Designing a minibinder for an archaeal hydrogenase maturation protease

The target is a hydrogenase maturation protease, or possibly one domain of it, from a Candidatus Bathyarchaeota archaeon.

Target sequence: MRSKKRLLILGPSFRRRKDDGLLPALERYDGIFFRIARKYLGNTKDVDVLVMVDDLTLVEGTAPLAYNAPKGNEWGKQEFSEEMIEKAKAKNEKFLREKLKNRKYLEVFLAMGKQYAQALPDLKQFNVKVVFPTYGGPGPKAQALKKWLSEG

Its site combines nonpolar residues, including Phe14, Ile32, Trp75 and Pro138, with basic ones such as Arg15, Lys18, Arg35 and Lys39. Glycines flanking Pro138 leave the backbone accessible. The binder is a helical protein of 93 residues.

Starting sequence: MSAKELMAFMMEYYNTDLDDKELEEFMKAMDGSDEEMAEIAKNIKKTVDLDENEKRVVDLAIDAAEEEDLELFDDLFLIVFKFLKKKGINLVN

Backbone model:
Amino acid sequence: MRSKKRLLILGPSFRRRKDDGLLPALERYDGIFFRIARKYLGNTKDVDVLVMVDDLTLVEGTAPLAYNAPKGNEWGKQEFSEEMIEKAKAKNEKFLREKLKNRKYLEVFLAMGKQYAQALPDLKQFNVKVVFPTYGGPGPKAQALKKWLSEG
Amino acid sequence: MSAKELMAFMMEYYNTDLDDKELEEFMKAMDGSDEEMAEIAKNIKKTVDLDENEKRVVDLAIDAAEEEDLELFDDLFLIVFKFLKKKGINLVN
């Protein structure tokens, strides 16, 4: 019997829990996509979670993170340098090759702004369908994530 | 005060920790395109009596919508949602 697996990749958010000590990455960040993920992941058994952290590198959703103040999301005036993006992309490609060595995903949902997606390798090389809602405001994108999680 | 410091202050001041009902209301209120959300913010600026910090948050939200920074825009409009709710104003979209 074939098991369908899906991968959710969340970008970092400005809103963060300030709890002392370590929290899982999925709990440390507290933006709208993270709240939807935490609320609706319990309704599914086939979704694994990655989180892109502030240096644009991927960690497991369960990876323990300390609090740090938000950065890289300064109002309209900050762009990630090409060097930073390419360095993160190379690291993320290695991470994804290792993770996908033992797991096959049919779909990947990107819950992030376009600026963070630049730090991902071309996901088509992994033979996955990519869901990346690229238009509409924050409401439609949040609803797309909710729907995707709920229909699994 | 920097934009980041203002956002952190306003998030705490207006208690932007949404319960499940508020989360659903917020998603419905933000059910517009980036252009529609920018127009909502501009209309709020014209029609609602805002203090200095609230005006600054609305200006930042307009800029975020125009720059298509969705995570920043989400956080800014969460603040807007909460202070409008405190003023008894429902978002139209």
């Amino acid at each position: 019997m074939r098991s369908k697996k899906r991968l959710l990749i969340l970008g970092p958010s400005f809103r963060r829990r300030k709890d002392d000590g370590l929290l899982p990455a999925l709990e440390r960040y507290d933006g709208i996509f993270f709240r939807i993920a935490r609320k609706y992941l319990g309704n599914t058994k086939d979704v694994d979670v990655l989180v892109m952290v502030d240096d644009l590198t991927l960690v497991e959703g369960t990876a323990p993170l300390a609090y740090n103040a938000p950065k890289g999301n300064e109002w309209g005036k900050q762009e990630f340098s090409e060097e930073m993006i390419e360095k993160a992309k190379a690291k993320n490609e290695k991470f994804l090759r290792e993770k996908l060595k033992n797991r096959k995903y049919l779909e990947v949902f990107l819950a992030m702004g376009k600026q963070y997606a630049q730090a991902l390798p071309d996901l088509k090389q992994f033979n996955v369908k990519v869901v990346f809602p690229t238009y509409g405001g924050p409401g439609p994108k949040a609803q797309a994530l909710k729907k995707w999680l709920s229909e699994g | 005060m920097s934009a980041k410091e203002l956002m952190a202050f306003m998030m705490e001041y207006y208690n932007t920790d949404l319960d499940d009902k508020e989360l659903e209301e917020f998603m419905k209120a933000m059910d517009g395109s980036d252009e529609e959300m920018a127009e909502i913010a501009k209309n709020i600026k014209k029609t609602v009596d805002l203090d200095e910090n609230e005006k600054r948050v609305v200006d930042l939200a307009i800029d975020a919508a125009e720059e298509e920074d969705l995570e920043l825009f989400d956080d800014l409009f969460l603040i807007v949602f909460k202070f409008l709710k405190k003023k008894g104003i429902n978002l139209v979209n």

All structures and outcomes here are computed rather than measured, with each effect judged by comparing predicted interfaces.

Round 1. With D34F+E71D+D75F, the binder is predicted to bind far better. In helix 3, Phe34 rests on target Gly137 and Pro138, on a loop the aspartate only grazed. In helix 5, Phe75 settles against target Phe14 and Arg15, while Asp71 adds a hydrogen bond to target Tyr116. The rings probably bury more surface, but the binder also shifts position, so no replacement earns sole credit. All three carry forward.

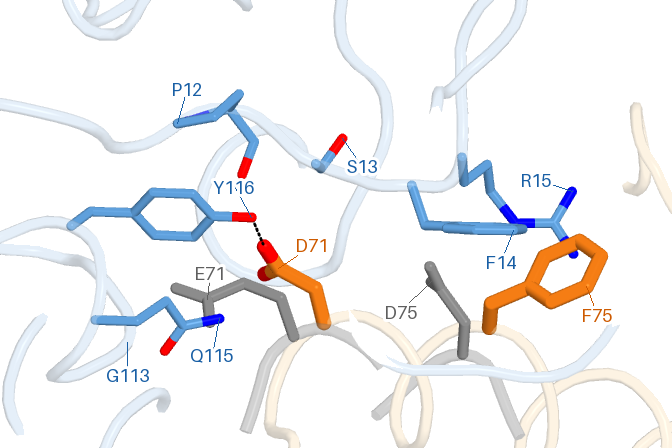
E71D and D75F near target Phe14, Arg15 and Tyr116, with old side chains gray, new ones orange and target residues blue. Each close-up shows one of several predicted models, with close polar atoms joined by dashes; the text counts only contacts that most of the models share.

Round 2. With D63K+D74E, predicted binding comes out stronger than for the best design so far. Binder position 63, in helix 4, makes no lasting contact either way. Glu74, in helix 5, touches target Ile32 and hydrogen-bonds to its backbone, as the aspartate did. These contacts leave the gain unexplained, though changes elsewhere include a salt bridge from binder Asp69 to target Lys77. Both replacements stay.

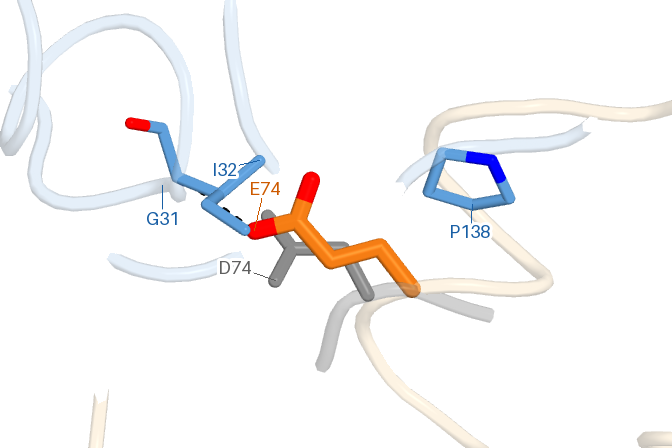
D74E beside target Gly31, Ile32 and Pro138.

Round 3. With F34N+R56N+E74A, the modelled binder holds the target far less firmly. Asn34 gives up the ring's packing along target Gly136 to Pro138, and Ala74 cannot hydrogen-bond to target Ile32 through its side chain. Binder position 56, in helix 4, loses only a glancing contact with target Glu74. The first two losses seem the likelier causes, and the set is dropped.

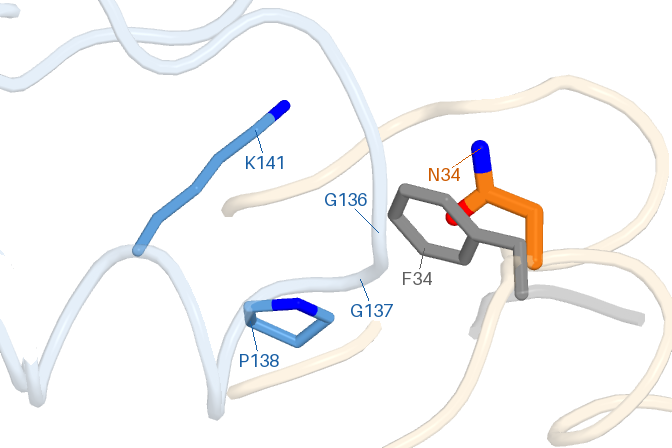
F34N beside target Gly136, Gly137 and Pro138.

Round 4. Following Y14E+E68Q, the complex shows impaired binding in the prediction. Both positions lie in binder loops. Glu14 keeps a backbone hydrogen bond to target Arg15 but loses the tyrosine's packing there and its bonds to the target backbone. Gln68 reduces a salt bridge with target Lys114 to a hydrogen bond. Either replacement could be responsible, and neither is kept.

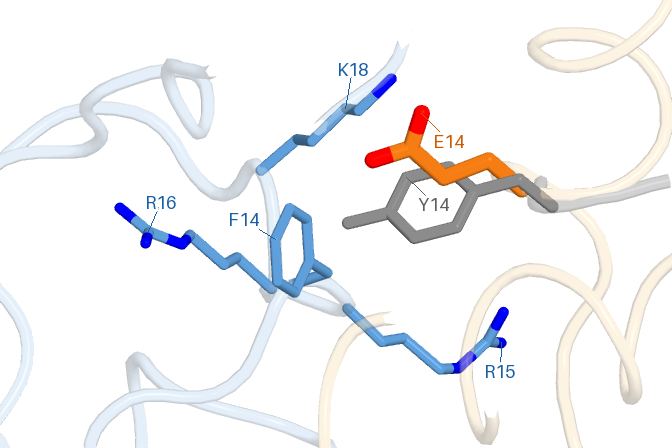
Y14E near target Phe14, Arg15, Arg16 and Lys18.

Round 5. For L18E+E24D, predicted binding moves downward. In a binder loop, Leu18's backbone bond to target Arg35 gives way to salt bridges from Glu18 to target Arg15 and Arg35. Asp24, in helix 2, loses a faint contact with target Lys39. Exposed charge pairs may not repay the cost of shedding water, and binder Met10 also leaves target Trp75. The pair is discarded.

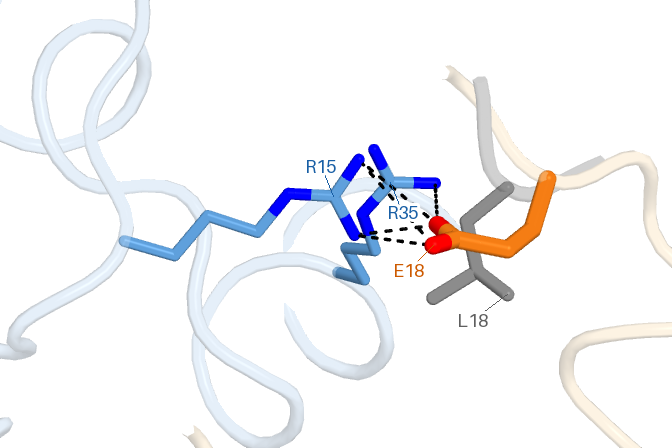
L18E with target Arg15 and Arg35.

Round 6. On this prediction, A3L+E74R would make binding far weaker. Beforehand, Ala3 in helix 1 touches target Glu74, and the binder's own Glu74 bonds to target Ile32. Afterward, the binder cannot be placed reliably, so new contacts are unknown. Arginine may be a poor match for this basic site. Neither replacement is retained.

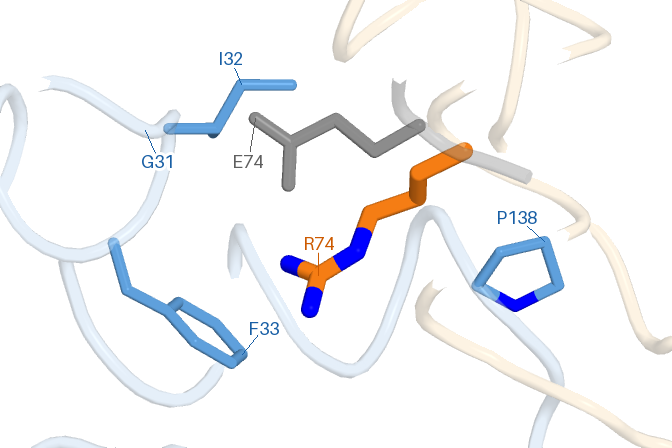
E74R with target Gly31, Ile32, Phe33 and Pro138.

Round 7. As for D20R+G32A, the binder ends up binding far worse in the model. Arg20, in helix 2, bonds to the backbone of target Lys39, whereas aspartate skimmed target Arg35. Loop residue Ala32 preserves glycine's backbone bond to target Gly137. These contacts do not explain the drop, though charge repulsion or loop strain might. The pair is rejected.

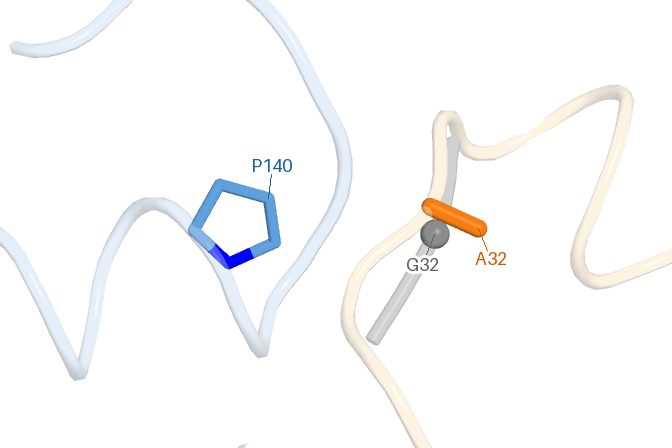
G32A near target Pro140.

Round 8. With Y14P+E68D, computed binding is stronger than for the best design so far. Pro14 abandons the tyrosine's contacts with target Phe14 to Arg16, and Asp68 loses the bridge to target Lys114. Meanwhile, binder Met11 gains contacts with target Lys18 and Pro70, and binder Glu12 pairs with that lysine. Proline may reshape the loop so that helix 1 sits better, although its effect is not isolated. Both replacements carry forward.

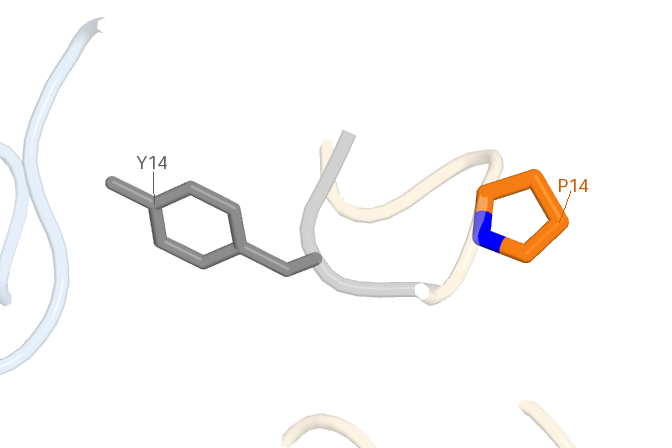
Y14P, with the old binder superimposed on the new pose and no target residue near enough to draw.

Round 9. With F34E+F75L+L78I, the binder is expected to grip far less firmly. Glu34 touches target Gly136 instead of Gly137 and Pro138. In helix 5, Leu75 only brushes target Phe14, and both it and Ile78 lose packing against target Arg15. Thinning two packed patches together probably explains the decline, and the set is dropped.

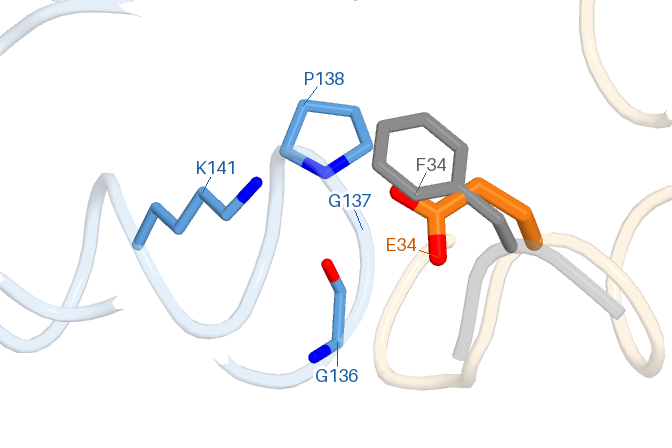
F34E beside target Gly136, Gly137 and Pro138.

Round 10. Following A3N+L18W+M27Y, the complex shows greatly impaired predicted binding. Asn3 shifts its contact from target Glu74 to Trp75, Trp18 gains a backbone bond to target Arg35, and Tyr27 in helix 2 adds target Ile32 to methionine's contacts. However, helix 1 loses its hold on target Lys18 and Pro70, suggesting that extra bulk disturbs the wider fit. None is kept.

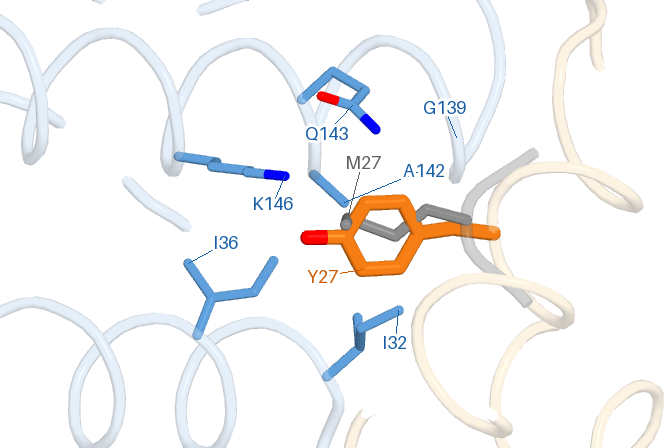
M27Y among target Ile32, Ile36, Ala142 and Gln143.

Round 11. For E12R+I79V, the direction of modelled binding is downward. Arg12 removes helix 1's salt bridge to target Lys18, while Val79 in helix 5 loses only a marginal contact with target Arg15. The charge reversal is the more plausible cause. The best design so far stands.

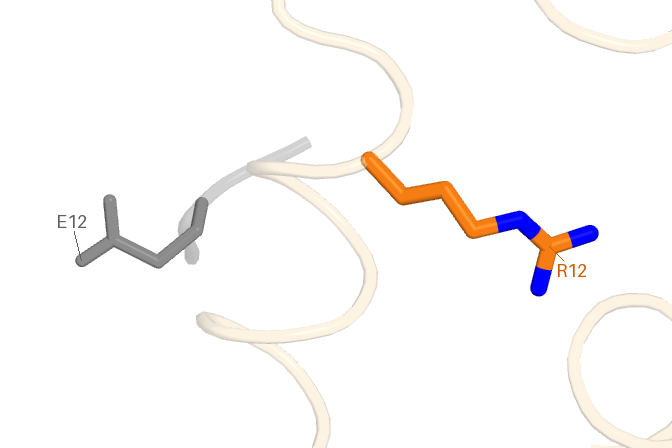
E12R, with the old binder overlaid on the new pose and no target residue within drawing range.

Round 12. E74Q+F75H is predicted to make binding weaker. Gln74 hydrogen-bonds to the backbone of target Pro138 instead of Ile32. His75 still lies against target Phe14 and Arg15 and bonds to the latter, but binder Asp71 loses its bond to target Tyr116. Similar shapes may not fully substitute for glutamate's charge or phenylalanine's nonpolar face. Both replacements are set aside.

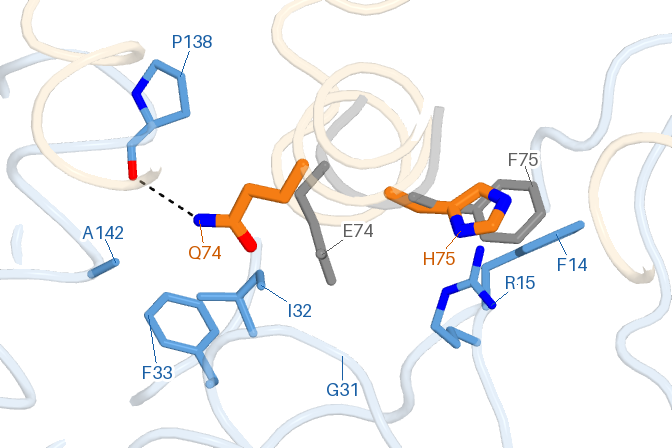
E74Q and F75H near target Phe14, Arg15, Ile32 and Pro138.

Round 13. As for D31E+F34L, the binder is predicted to bind about as well as before. Loop residue Glu31, like the aspartate, only skims target Pro140. Leu34 loses packing against target Gly137 but still covers Pro138, which suggests that a nonpolar side chain can serve here without a ring. With no clear gain, the pair is not adopted.

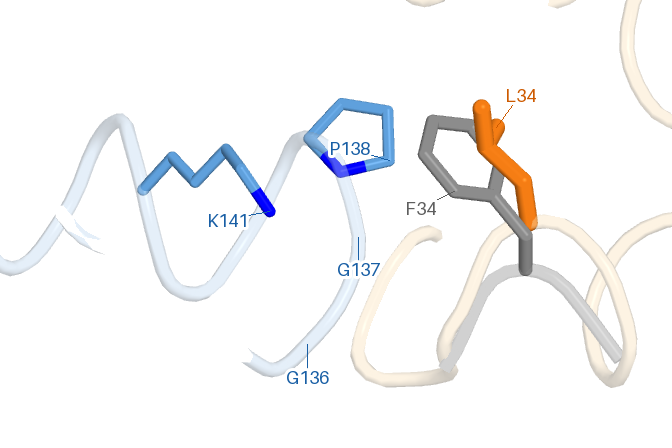
F34L beside target Gly137, Pro138 and Lys141.

Round 14. With E74K+L78S, predicted binding comes out far weaker than for the best design so far. Lys74 loses glutamate's packing and hydrogen bond at target Ile32, while Ser78 trades packing against target Arg15 for a hydrogen bond. This echoes round 6 and suggests that positive charge suits binder position 74 poorly, though neither round tests it alone. The pair is dropped.

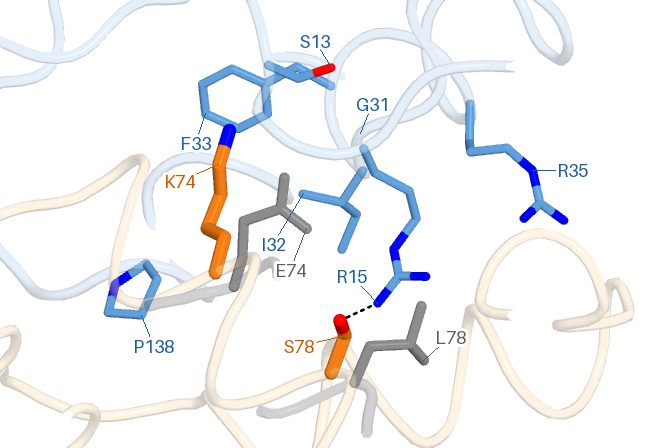
E74K and L78S near target Arg15, Ile32, Phe33 and Pro138.

Round 15. With L6F+L23I+L60M, the modelled binder holds on far less firmly. Phe6 in helix 1 newly reaches target Trp75, which position 60 in helix 4 still touches. Ile23 in helix 2 keeps target Ile32 and adds Arg35. Polar links to target Lys18 and Tyr116 disappear elsewhere, perhaps because the new shapes alter how the helices sit. None carries forward.

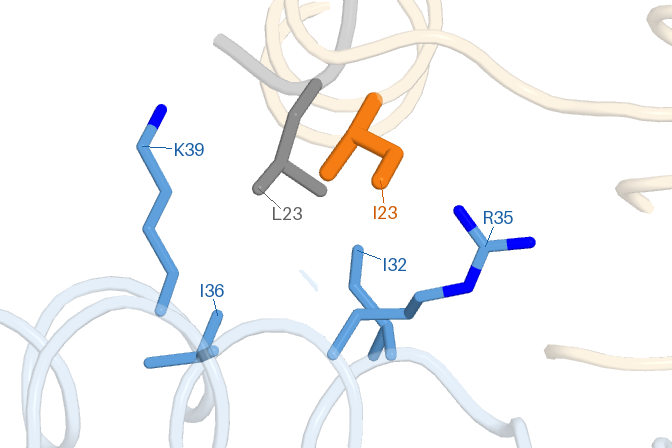
L23I among target Ile32, Arg35, Ile36 and Lys39.

Round 16. Following D17N+L18W+M30Y, computed binding is greatly impaired. In the binder loop, Asn17 loses a faint contact with target Arg35, while Trp18 now leans on it. Tyr30 in helix 2 retains the backbone bond to target Gly139 but loses methionine's packing on target Pro138. That loss may matter, as may the bulky Trp18 shared with round 10. The set is discarded.

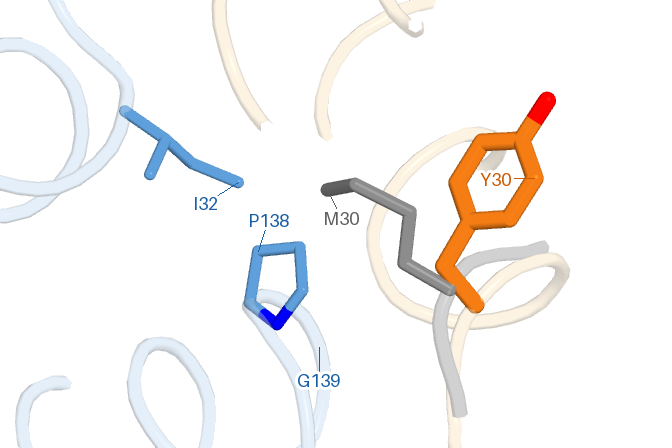
M30Y near target Ile32, Pro138 and Gly139.

Round 17. For M27V+F75D+L78R, predicted binding moves sharply downward. The shorter Val27 keeps target Ala142 but misses Ile36 and Gln143. Asp75 exchanges ring packing on target Arg15 for a salt bridge, and Arg78 puts positive charge close to target Arg15 and Arg35. Lost packing and repulsion probably outweigh the new bridge, and none is retained.

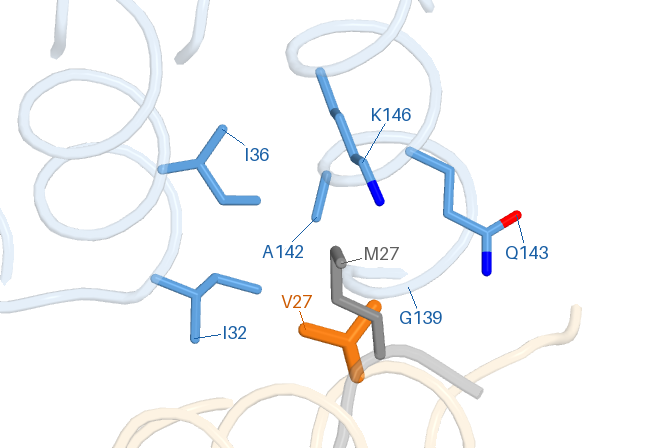
M27V among target Ile36, Ala142 and Gln143.

Round 18. On this prediction, D17Q+E67K+F75L would make binding far weaker. Binder position 17 stays at the fringe of target Arg35. Lys67 in helix 4 forfeits the salt bridge to target Lys77, and Leu75 keeps target Phe14 but loses Arg15. Either loss could contribute, and the set is rejected.

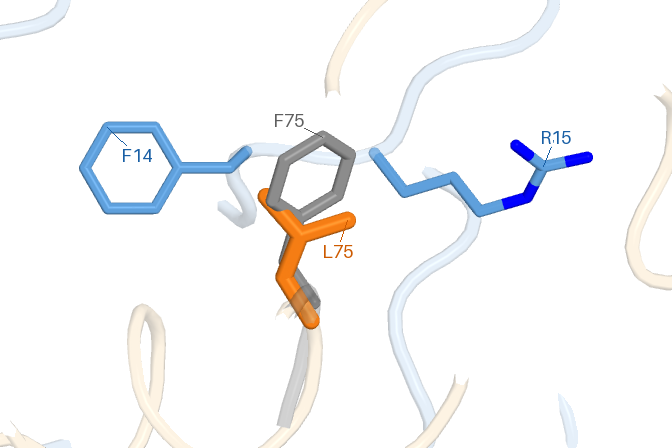
F75L beside target Phe14 and Arg15.

The best design overall comes from round 8. It carries Y14P+D34F+D63K+E68D+E71D+D74E+D75F and is predicted to bind far better than the start, with a confidently modelled interface.

Final sequence: MSAKELMAFMMEYPNTDLDDKELEEFMKAMDGSFEEMAEIAKNIKKTVDLDENEKRVVDLAIKAAEEDDLDLFEFLFLIVFKFLKKKGINLVN

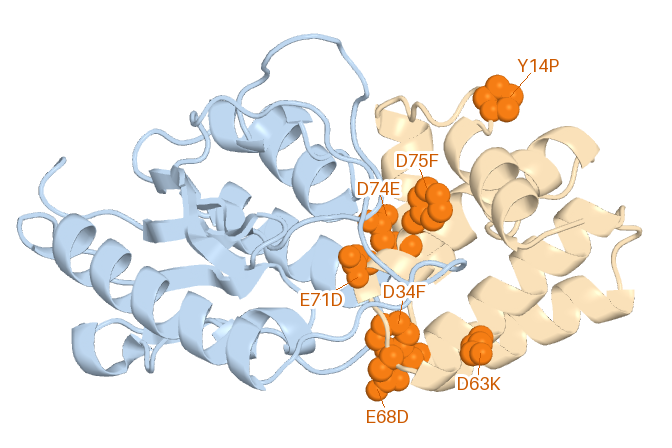
The final complex, with the target pale blue, the binder pale orange and side chains that differ from the start as orange spheres.

The predictions favor nonpolar packing supported by well-placed acidic side chains. In binder helix 5, that means Phe75 against target Phe14 and Arg15, Leu78 along that arginine, Glu74 at target Ile32 and Asp71 at target Tyr116. Binder Leu70, Leu72 and Phe73 also pack at the interface but remain untested. Around target Pro138, the models favor phenylalanine or leucine at binder position 34, together with Met30 and Gly32, while binder Met27 reaches target Ile36 and Ala142. Binder Glu12, Asp20, Glu24 and Glu67 pair with target Lys18, Lys39, Lys146 and Lys77, respectively.

The predictions argue against positive charge at binder positions 12, 20, 67, 74 and 78, polar residues at 34, giving up phenylalanine at 75, and large aromatics at 18, 27 and 30. Because every round combines replacements, these preferences are inferences. Several variants gain a local contact yet lose predicted binding, so the models favor additions that leave the surrounding fit intact.